Editing a nanobody against a gamma-glutamylcyclotransferase

The target is a gamma-glutamylcyclotransferase from Planctomycetota, or possibly one domain of it.

Target sequence: MKPLLAVYGLLRRGERLSGILRESRLLETTTLPGFDLYDLGDYPAAVPGTGGITVEVYELPGDSLLALLDEAEGVHEVPPLYRRERVGEWHLYLYARPLVGSPRIPSGDWLA

Starting nanobody: EVQLVESGGGLVQAGGSLRLSCVASGIMTDDDVMAWYRQPPGNERDWVATIYKSATAYADSVKGRFTVSRDNAKNTLYLQMNSLEPEDTATYYCWDDDRDIWGQGTLVTVSS

Predicted complex (target, then binder):
């Protein structure tokens, strides 16, 4: 089964890291409930919450791309920058560090 | 303007190895998402491998046989191809995501 990934920030179409997903197939753009989005300046942070975030859902060509994405998202840093979690059948990168003073993005949409 | 030039292709027997090079005319950094693609005769261009920083990802058909790497001091991206099969016959292209540019390609022919 090919992995599914929901993205909300720099991996979205047209954003700085979107090229990592060049060979992935965009399945849908939708609102994922249960998360709040914060503005860190250079990139956003999604965390569990009561809101919704706009995500693009991609079908990845294989599991090796998940390993590359984990490196790009700093999953192996100490402490991790992001953690990769499952929401249903979708992988999602959630921000793993404190949100000190960062403003909330009320729309939940990094590109809005 | 940056250009990419591939080299190292040629005729090789099945089971053999080749190392491809892609030299960039401009500065290459770890922040560049770079990739190898291949176009078999009469077919569409297929993804082979991607590198971002130290992380790599591979198409299932080449995983375990091909290794992508780069040397930023030499502005060069490499593809080490081992255990070559006739199905690997293709023109191989390197690609730079940030600049959306392709090299001219280098032909690899794997004979049985």
């Amino acid at each position: 089964m090919k992995p599914l990934l929901a993205v909300y920030g720099l991996l979205r179409r047209g954003e700085r890291l979107s090229g990592i997903l060049r060979e992935s197939r965009l399945l849908e753009t939708t609102t994922l409930p249960g998360f709040d989005l914060y503005d860190l300046g250079d990139y956003p942070a999604a965390v569990p919450g009561t809101g919704g975030i706009t995500v693009e859902v991609y079908e990845l060509p294989g599991d090796s791309l998940l390993a590359l994405l984990d490196e790009a998202e700093g999953v192996h840093e100490v402490p991790p920058l992001y953690r990769r979690e499952r929401v249903g059948e979708w992988h999602l990168y959630l921000y793993a560090r404190p949100l000190v003073g960062s403003p909330r993005i009320p729309s939940g949409d990094w590109l809005a | 303007e940056v250009q990419l030039v591939e080299s190292g292709g040629g005729l090789v027997q099945a089971g053999g190895s080749l190392r491809l090079s892609c030299v960039a005319s401009g500065i290459m950094t770890d922040d560049d998402v770079m990739a190898w693609y291949r176009q078999p005769p009469g077919n569409e261009r297929d993804w082979v491998a991607t590198i971002y920083k130290s992380a790599t990802a591979y198409a299932d058909s080449v995983k375990g046989r091909f290794t992508v790497s780069r040397d930023n001091a030499k502005n060069t991206l490499y593809l080490q191809m081992n255990s070559l099969e006739p199905e690997d016959t293709a023109t191989y292209y390197c690609w730079d995501d940030d600049r959306d540019i392709w090299g001219q390609g280098t032909l690899v022919t794997v004979s049985s």

The target's site combines helical residues (Gly19, Ile20, Ser64, Leu65, Leu68, Glu71, Ala72) with loop residues (Arg16, Leu17, Arg22, Glu23, Pro61). Numbering is sequential along each chain and follows no antibody scheme. All structures and binding outcomes here are computed, not measured. Each step edits the current lead, initially the starting nanobody.

Step 1. V33F+D98N changes the binder's CDR1 Val33, which rests against target Ile20, and CDR3 Asp98, which grazes target Arg16. After these edits, the binder is predicted to hold the target far more loosely than the current lead does. No reliable pose emerges. A rigid aromatic ring may be too bulky at 33, though its effect cannot be separated from that of D98N.

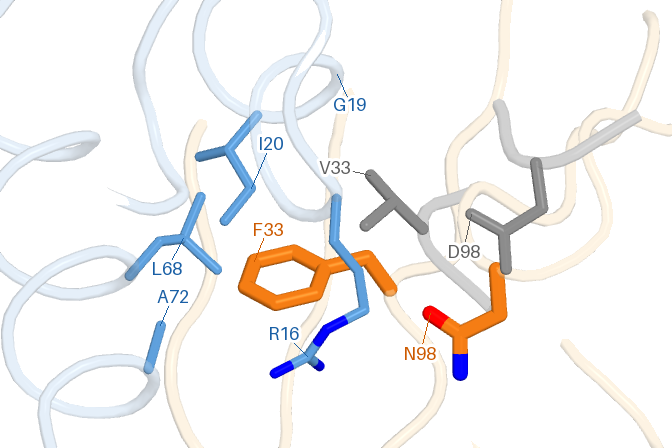
V33F+D98N near target Arg16, Gly19 and Ile20, with old side chains gray, new ones orange and target residues blue. Here and below, any dashes link polar atoms that lie close in one sampled model; a bond that most other predictions lack is treated as absent in the text.

Step 2. S54R+R99E replaces CDR2 Ser54, which brushes target Glu71, and CDR3 Arg99, which has no lasting target contact. From what the model says, the pair likely enhances binding, and it becomes the current lead. Neither new residue keeps a steady contact, although binder Trp95 now also meets target Gly19. Altered charge may help, but the contacts do not settle the cause.

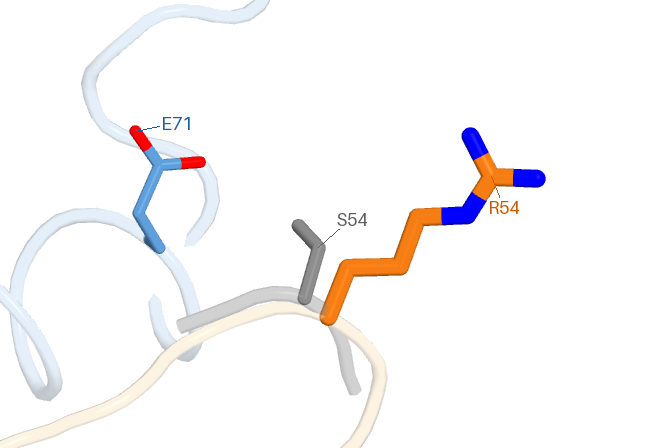
S54R beside target Glu71.

Step 3. A55P+T56I+D100T alters CDR2 Ala55, lying against target Leu68 and Glu71; Thr56, just reaching target Ser64 and Leu68; and CDR3 Asp100, salt-bridged to target Arg22. In this variant, the predicted hold is much weaker, and the lead stays. The binder's placement is uncertain. Proline may strain CDR2, and threonine cannot form the salt bridge.

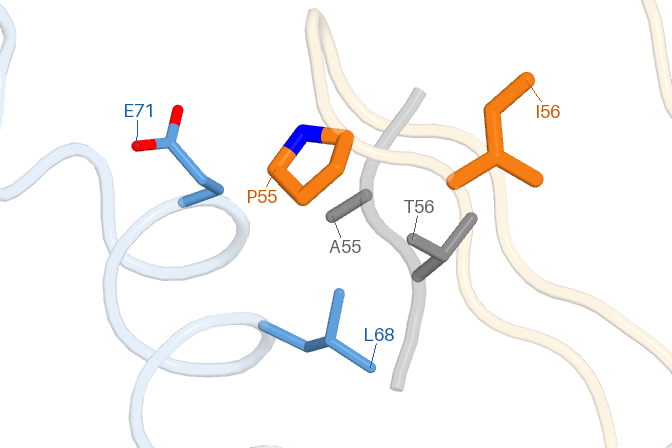
A55P and T56I near target Leu68 and Glu71.

Step 4. T50Y+Y52F+D97L edits CDR2 Thr50, on target Leu68; Tyr52, on target Leu17, Ile20 and Ala72; and CDR3 Asp97, on target Gly19. The modelled complex binds less tightly than the current lead, and the edits are dropped. Tyr50 hydrogen-bonds to the Gly19 backbone and meets Ile20 and Leu65, while Leu97 covers Gly19 and Ile20. Phe52 keeps Ala72 but trades Leu17 and Ile20 for Leu68 and Glu71. The new contacts may not make up for displacing this ring.

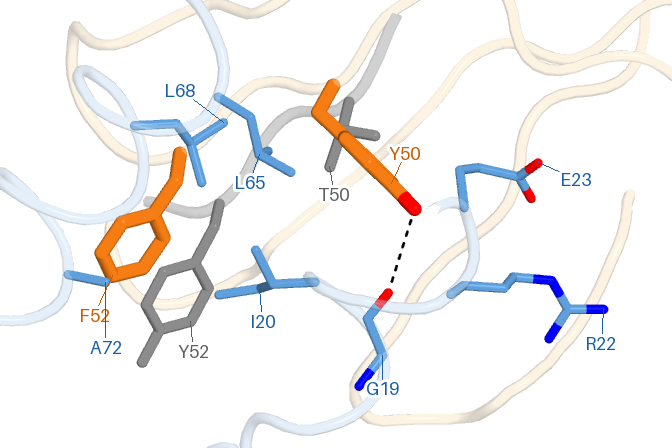
Y52F and T50Y among target Gly19, Ile20, Leu65, Leu68 and Ala72.

Step 5. V33I+A55G+E99R lengthens the binder residue on target Ile20, removes the methyl against target Leu68 and Glu71, and returns the noncontacting position 99 to arginine. Afterward, the binder is expected to hold on far more loosely, so the lead stands. The model finds no dependable pose. Reversing part of step 2 may contribute, but no edit is isolated.

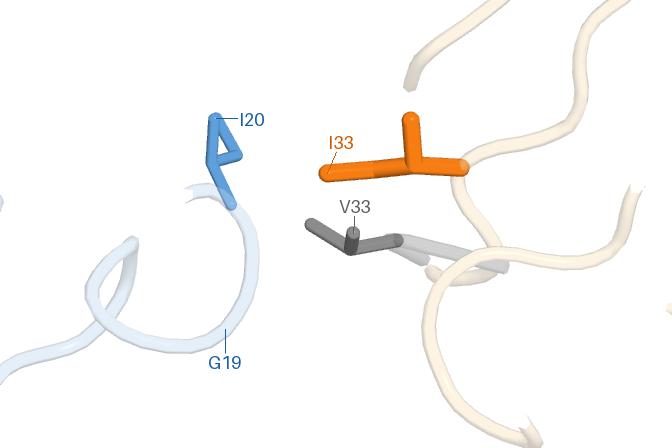
V33I beside target Gly19 and Ile20.

Step 6. K53Q+A55G neutralizes CDR2 Lys53, which has no stable target contact, and again trims Ala55 from target Leu68 and Glu71. The model says this likely diminishes binding greatly, and the pair is discarded. With the pose unresolved, contacts offer no explanation. The combination might change how CDR2 folds.

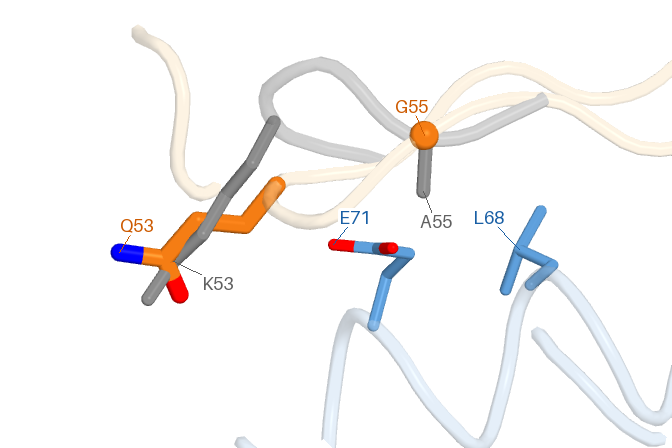
A55G+K53Q laid onto the earlier design's pose, with target Leu68 and Glu71.

Step 7. Y52W+A55Y+A57D enlarges the binder's ring on target Leu17, Ile20 and Ala72, puts another ring by target Leu68 and Glu71, and charges CDR2 Ala57, which nestles among target Ser64, Leu65 and Leu68. The variant's computed hold is far weaker, and it is set aside. No convincing pose forms. Crowding is plausible, as is the cost of burying a carboxylate beside leucines.

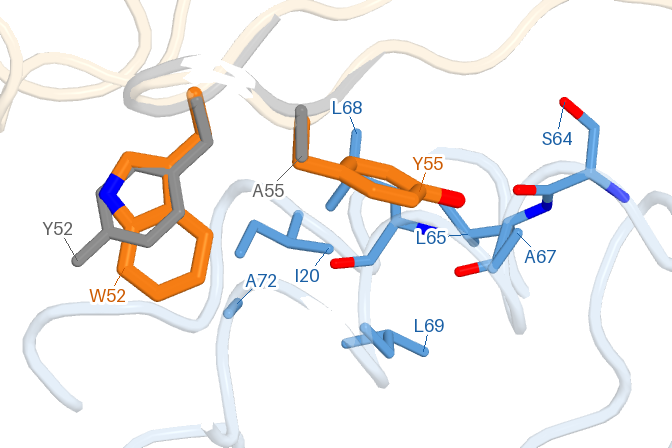
Y52W and A55Y overlaid on the earlier design's pose, near target Ile20, Leu68 and Ala72.

Step 8. V33G+W95F+D97E changes Val33, on target Ile20; CDR3 Trp95, on target Gly19 and Arg22; and Asp97, also on Gly19. This complex is predicted to bind much less tightly than the current lead, which is retained. Its geometry is unreliable. Deleting one side chain and shrinking another probably removes useful nonpolar surface.

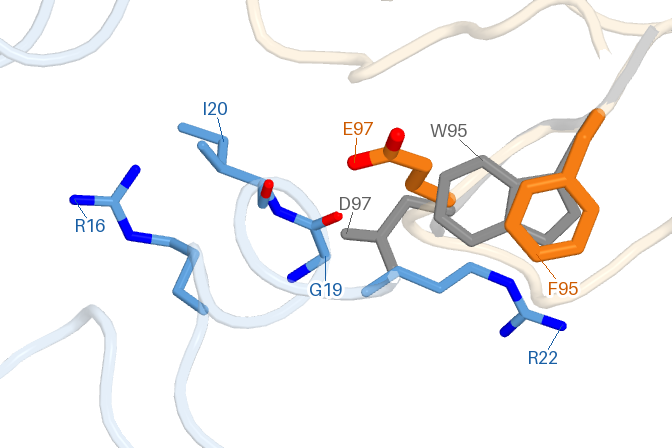
D97E and W95F laid onto the earlier design's pose, near target Arg16, Gly19, Ile20 and Arg22.

Step 9. A57I+D100R enlarges the alanine among target Ser64, Leu65 and Leu68 and reverses the charge paired with target Arg22. With both edits, the binder is expected to grip far more loosely, and neither is kept. The model cannot place it with confidence. Isoleucine may not fit against the helix, and Arg100 could repel Arg22.

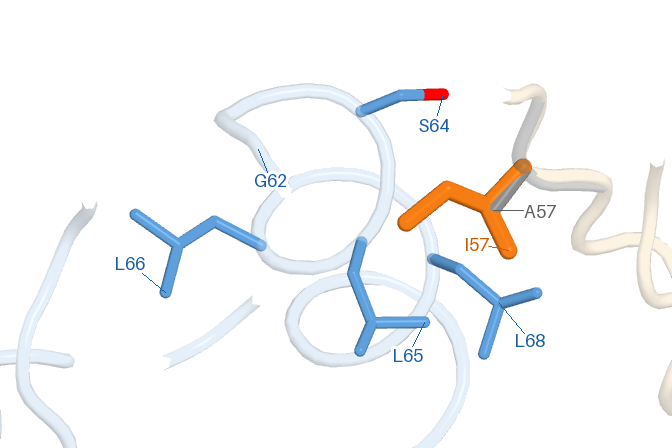
A57I overlaid on the earlier design's pose, beside target Ser64, Leu65 and Leu68.

Step 10. T56R+D100E replaces Thr56, at the fringe of target Ser64 and Leu68, and lengthens the acid bridging to target Arg22. According to the model, this likely diminishes binding, so the lead is unchanged. Arg56 remains peripheral and Glu100 loses the salt bridge. Binder Tyr52 also leaves target Ile20, and Trp95 leaves target Gly19. Keeping the charge at 100 appears insufficient here, perhaps because reach matters too.

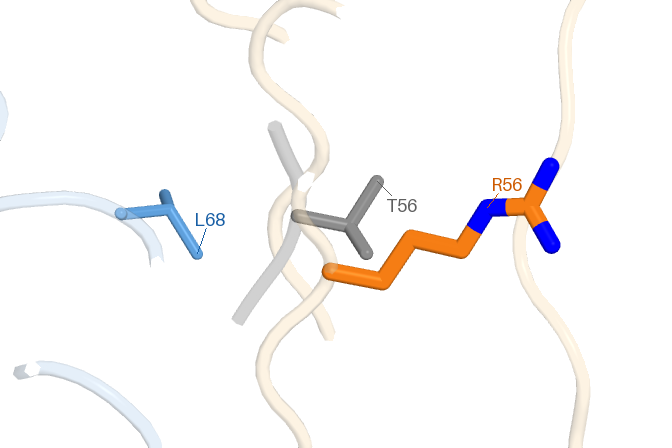
T56R near target Leu68.

Step 11. A55L+A57M enlarges both CDR2 alanines, which together touch target Ser64, Leu65, Leu68 and Glu71. In this variant, the modelled hold is much weaker, and the edits are abandoned. No trustworthy pose results. Both replacements are nonpolar, so the likely problem is their size against a closely approaching helix.

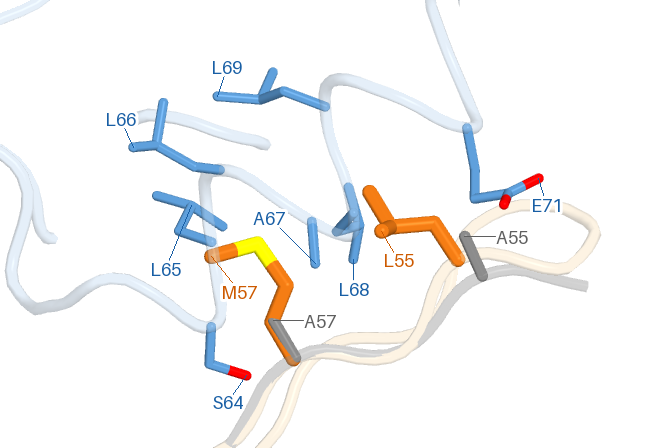
A57M+A55L laid onto the earlier design's pose, along target Ser64, Leu65, Leu68 and Glu71.

Step 12. V33L+A55G+D97N edits Val33, on target Ile20; Ala55, on target Leu68 and Glu71; and Asp97, on target Gly19. The complex is predicted to bind far more tightly than the current lead, and the variant takes its place. Leu33 spans Gly19 and Ile20, Gly55 only skims its neighbors, and Asn97 lightly touches target Arg16 and Gly19. Binder Arg54 now packs against Glu71 and forms a salt bridge with it, while Trp95 loses Gly19. Leucine may fill the space better, and glycine may let CDR2 settle. A55G also appears in steps 5 and 6, so the credit belongs to the combination.

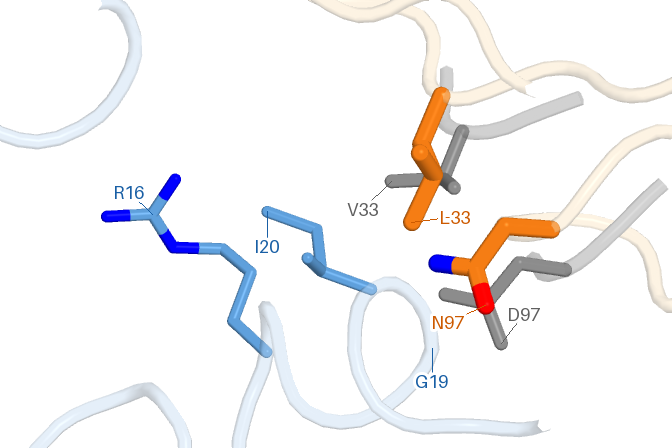
V33L and D97N beside target Arg16, Gly19 and Ile20.

Step 13. T56V+Y58F removes a hydroxyl from each of two CDR2 residues: Thr56, which grazes target Ser64 and Leu68, and Tyr58, whose backbone hydrogen-bonds to Ser64. After these edits, the binder is expected to hold on more tightly, giving a new current lead. Val56 stays peripheral, and Phe58 keeps the hydrogen bond, which needs no side-chain hydroxyl. These unchanged contacts do not explain the gain.

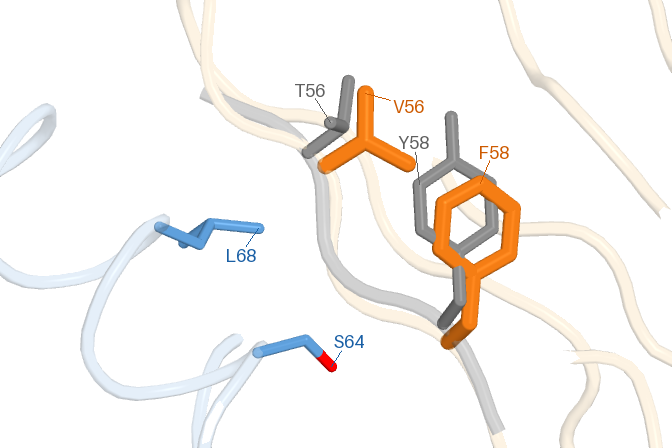
T56V+Y58F near target Ser64 and Leu68.

Step 14. L33V+Y52G shortens Leu33, on target Gly19 and Ile20, and strips away Tyr52, which now touches target Leu17, Ile20, Leu68 and Ala72. The model suggests this greatly diminishes binding, and the lead holds. The pose becomes doubtful. Since earlier leads dock with Val33, losing the ring is the likelier cause.

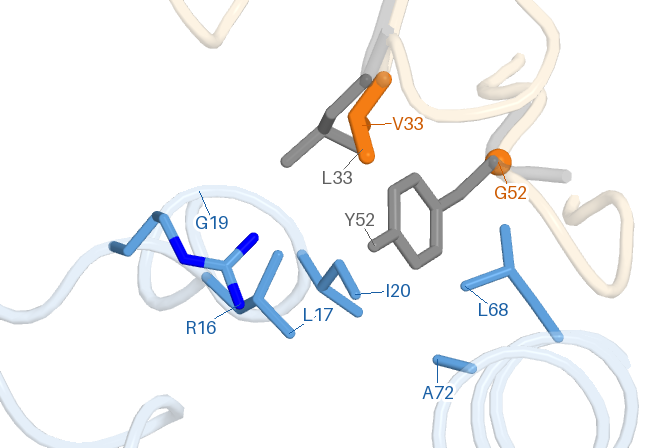
Y52G+L33V overlaid on the earlier design's pose, among target Leu17, Gly19, Ile20, Leu68 and Ala72.

Step 15. Y52V+G55Y+A57K shrinks that same tyrosine, enlarges Gly55 beside target Leu68 and Glu71, and charges Ala57 among target Ser64, Leu65 and Leu68. The variant's predicted hold is far weaker, so it is not adopted. No clear binding mode remains. The edits probably remove bulk where it is useful and add it where room is scarce.

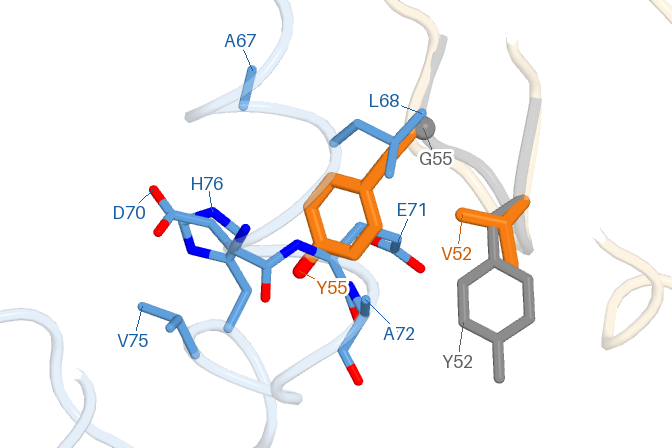
Y52V and G55Y laid onto the earlier design's pose, near target Leu68, Glu71 and Ala72.

Step 16. R54H+A57E+F58T replaces Arg54, salt-bridged to target Glu71; Ala57, against target Ser64, Leu65 and Leu68; and Phe58, backbone-bonded to Ser64. The computed complex binds much less tightly than the current lead, and the edits are left behind. The pose is again uncertain. Histidine is a shorter, mostly neutral partner for Glu71, and glutamate likely suits the leucine surface poorly.

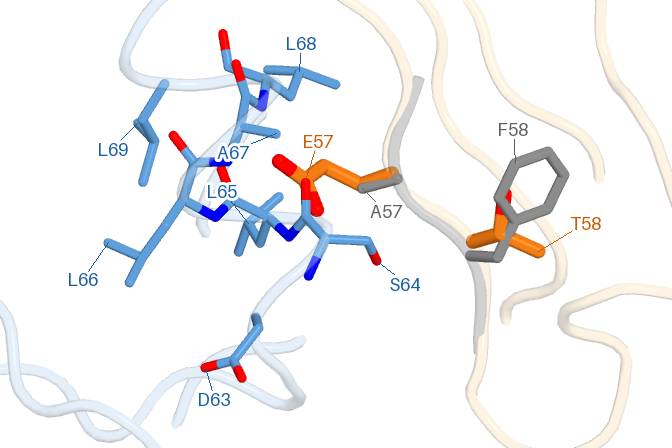
A57E and F58T overlaid on the earlier design's pose, beside target Ser64, Leu65 and Leu68.

The best design is the lead from step 13, carrying V33L+S54R+A55G+T56V+Y58F+D97N+R99E. It has a confidently modelled interface and is predicted to bind far better than the start.

Final nanobody: EVQLVESGGGLVQAGGSLRLSCVASGIMTDDDLMAWYRQPPGNERDWVATIYKRGVAFADSVKGRFTVSRDNAKNTLYLQMNSLEPEDTATYYCWDNDEDIWGQGTLVTVSS

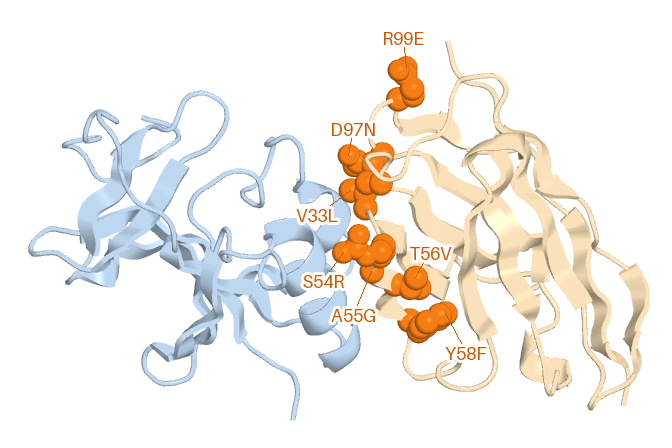
The final complex, with the target pale blue, the binder pale orange and side chains that differ from the start as orange spheres.

Against this target, the predictions favor fitted nonpolar packing bordered by polar contacts. Binder Leu33 covers target Gly19 and Ile20, Tyr52 spans target Leu17, Ile20, Leu68 and Ala72, and a compact Thr50 rests on Leu68. Along that helix, they favor small residues at binder positions 55 and 57, with Arg54 reaching target Glu71 and the backbone of Phe58 bonding to target Ser64.

On the target's loops, binder Tyr37 hydrogen-bonds to Arg22 and Glu23, and binder Asn97 to the Arg16 backbone. The binder's Trp95 and Trp102 lie against Arg22, and its Trp47 against Glu23 and Pro61. Of these, Tyr37, Trp47 and Trp102 are framework residues that no step tests.

The predictions disfavor variants with bulk or charge at 57, large residues or proline at 55, phenylalanine or glycine at 33, or replacements for Tyr52, Trp95 or Asp100. Because every step combines edits, these preferences remain inferences about individual positions.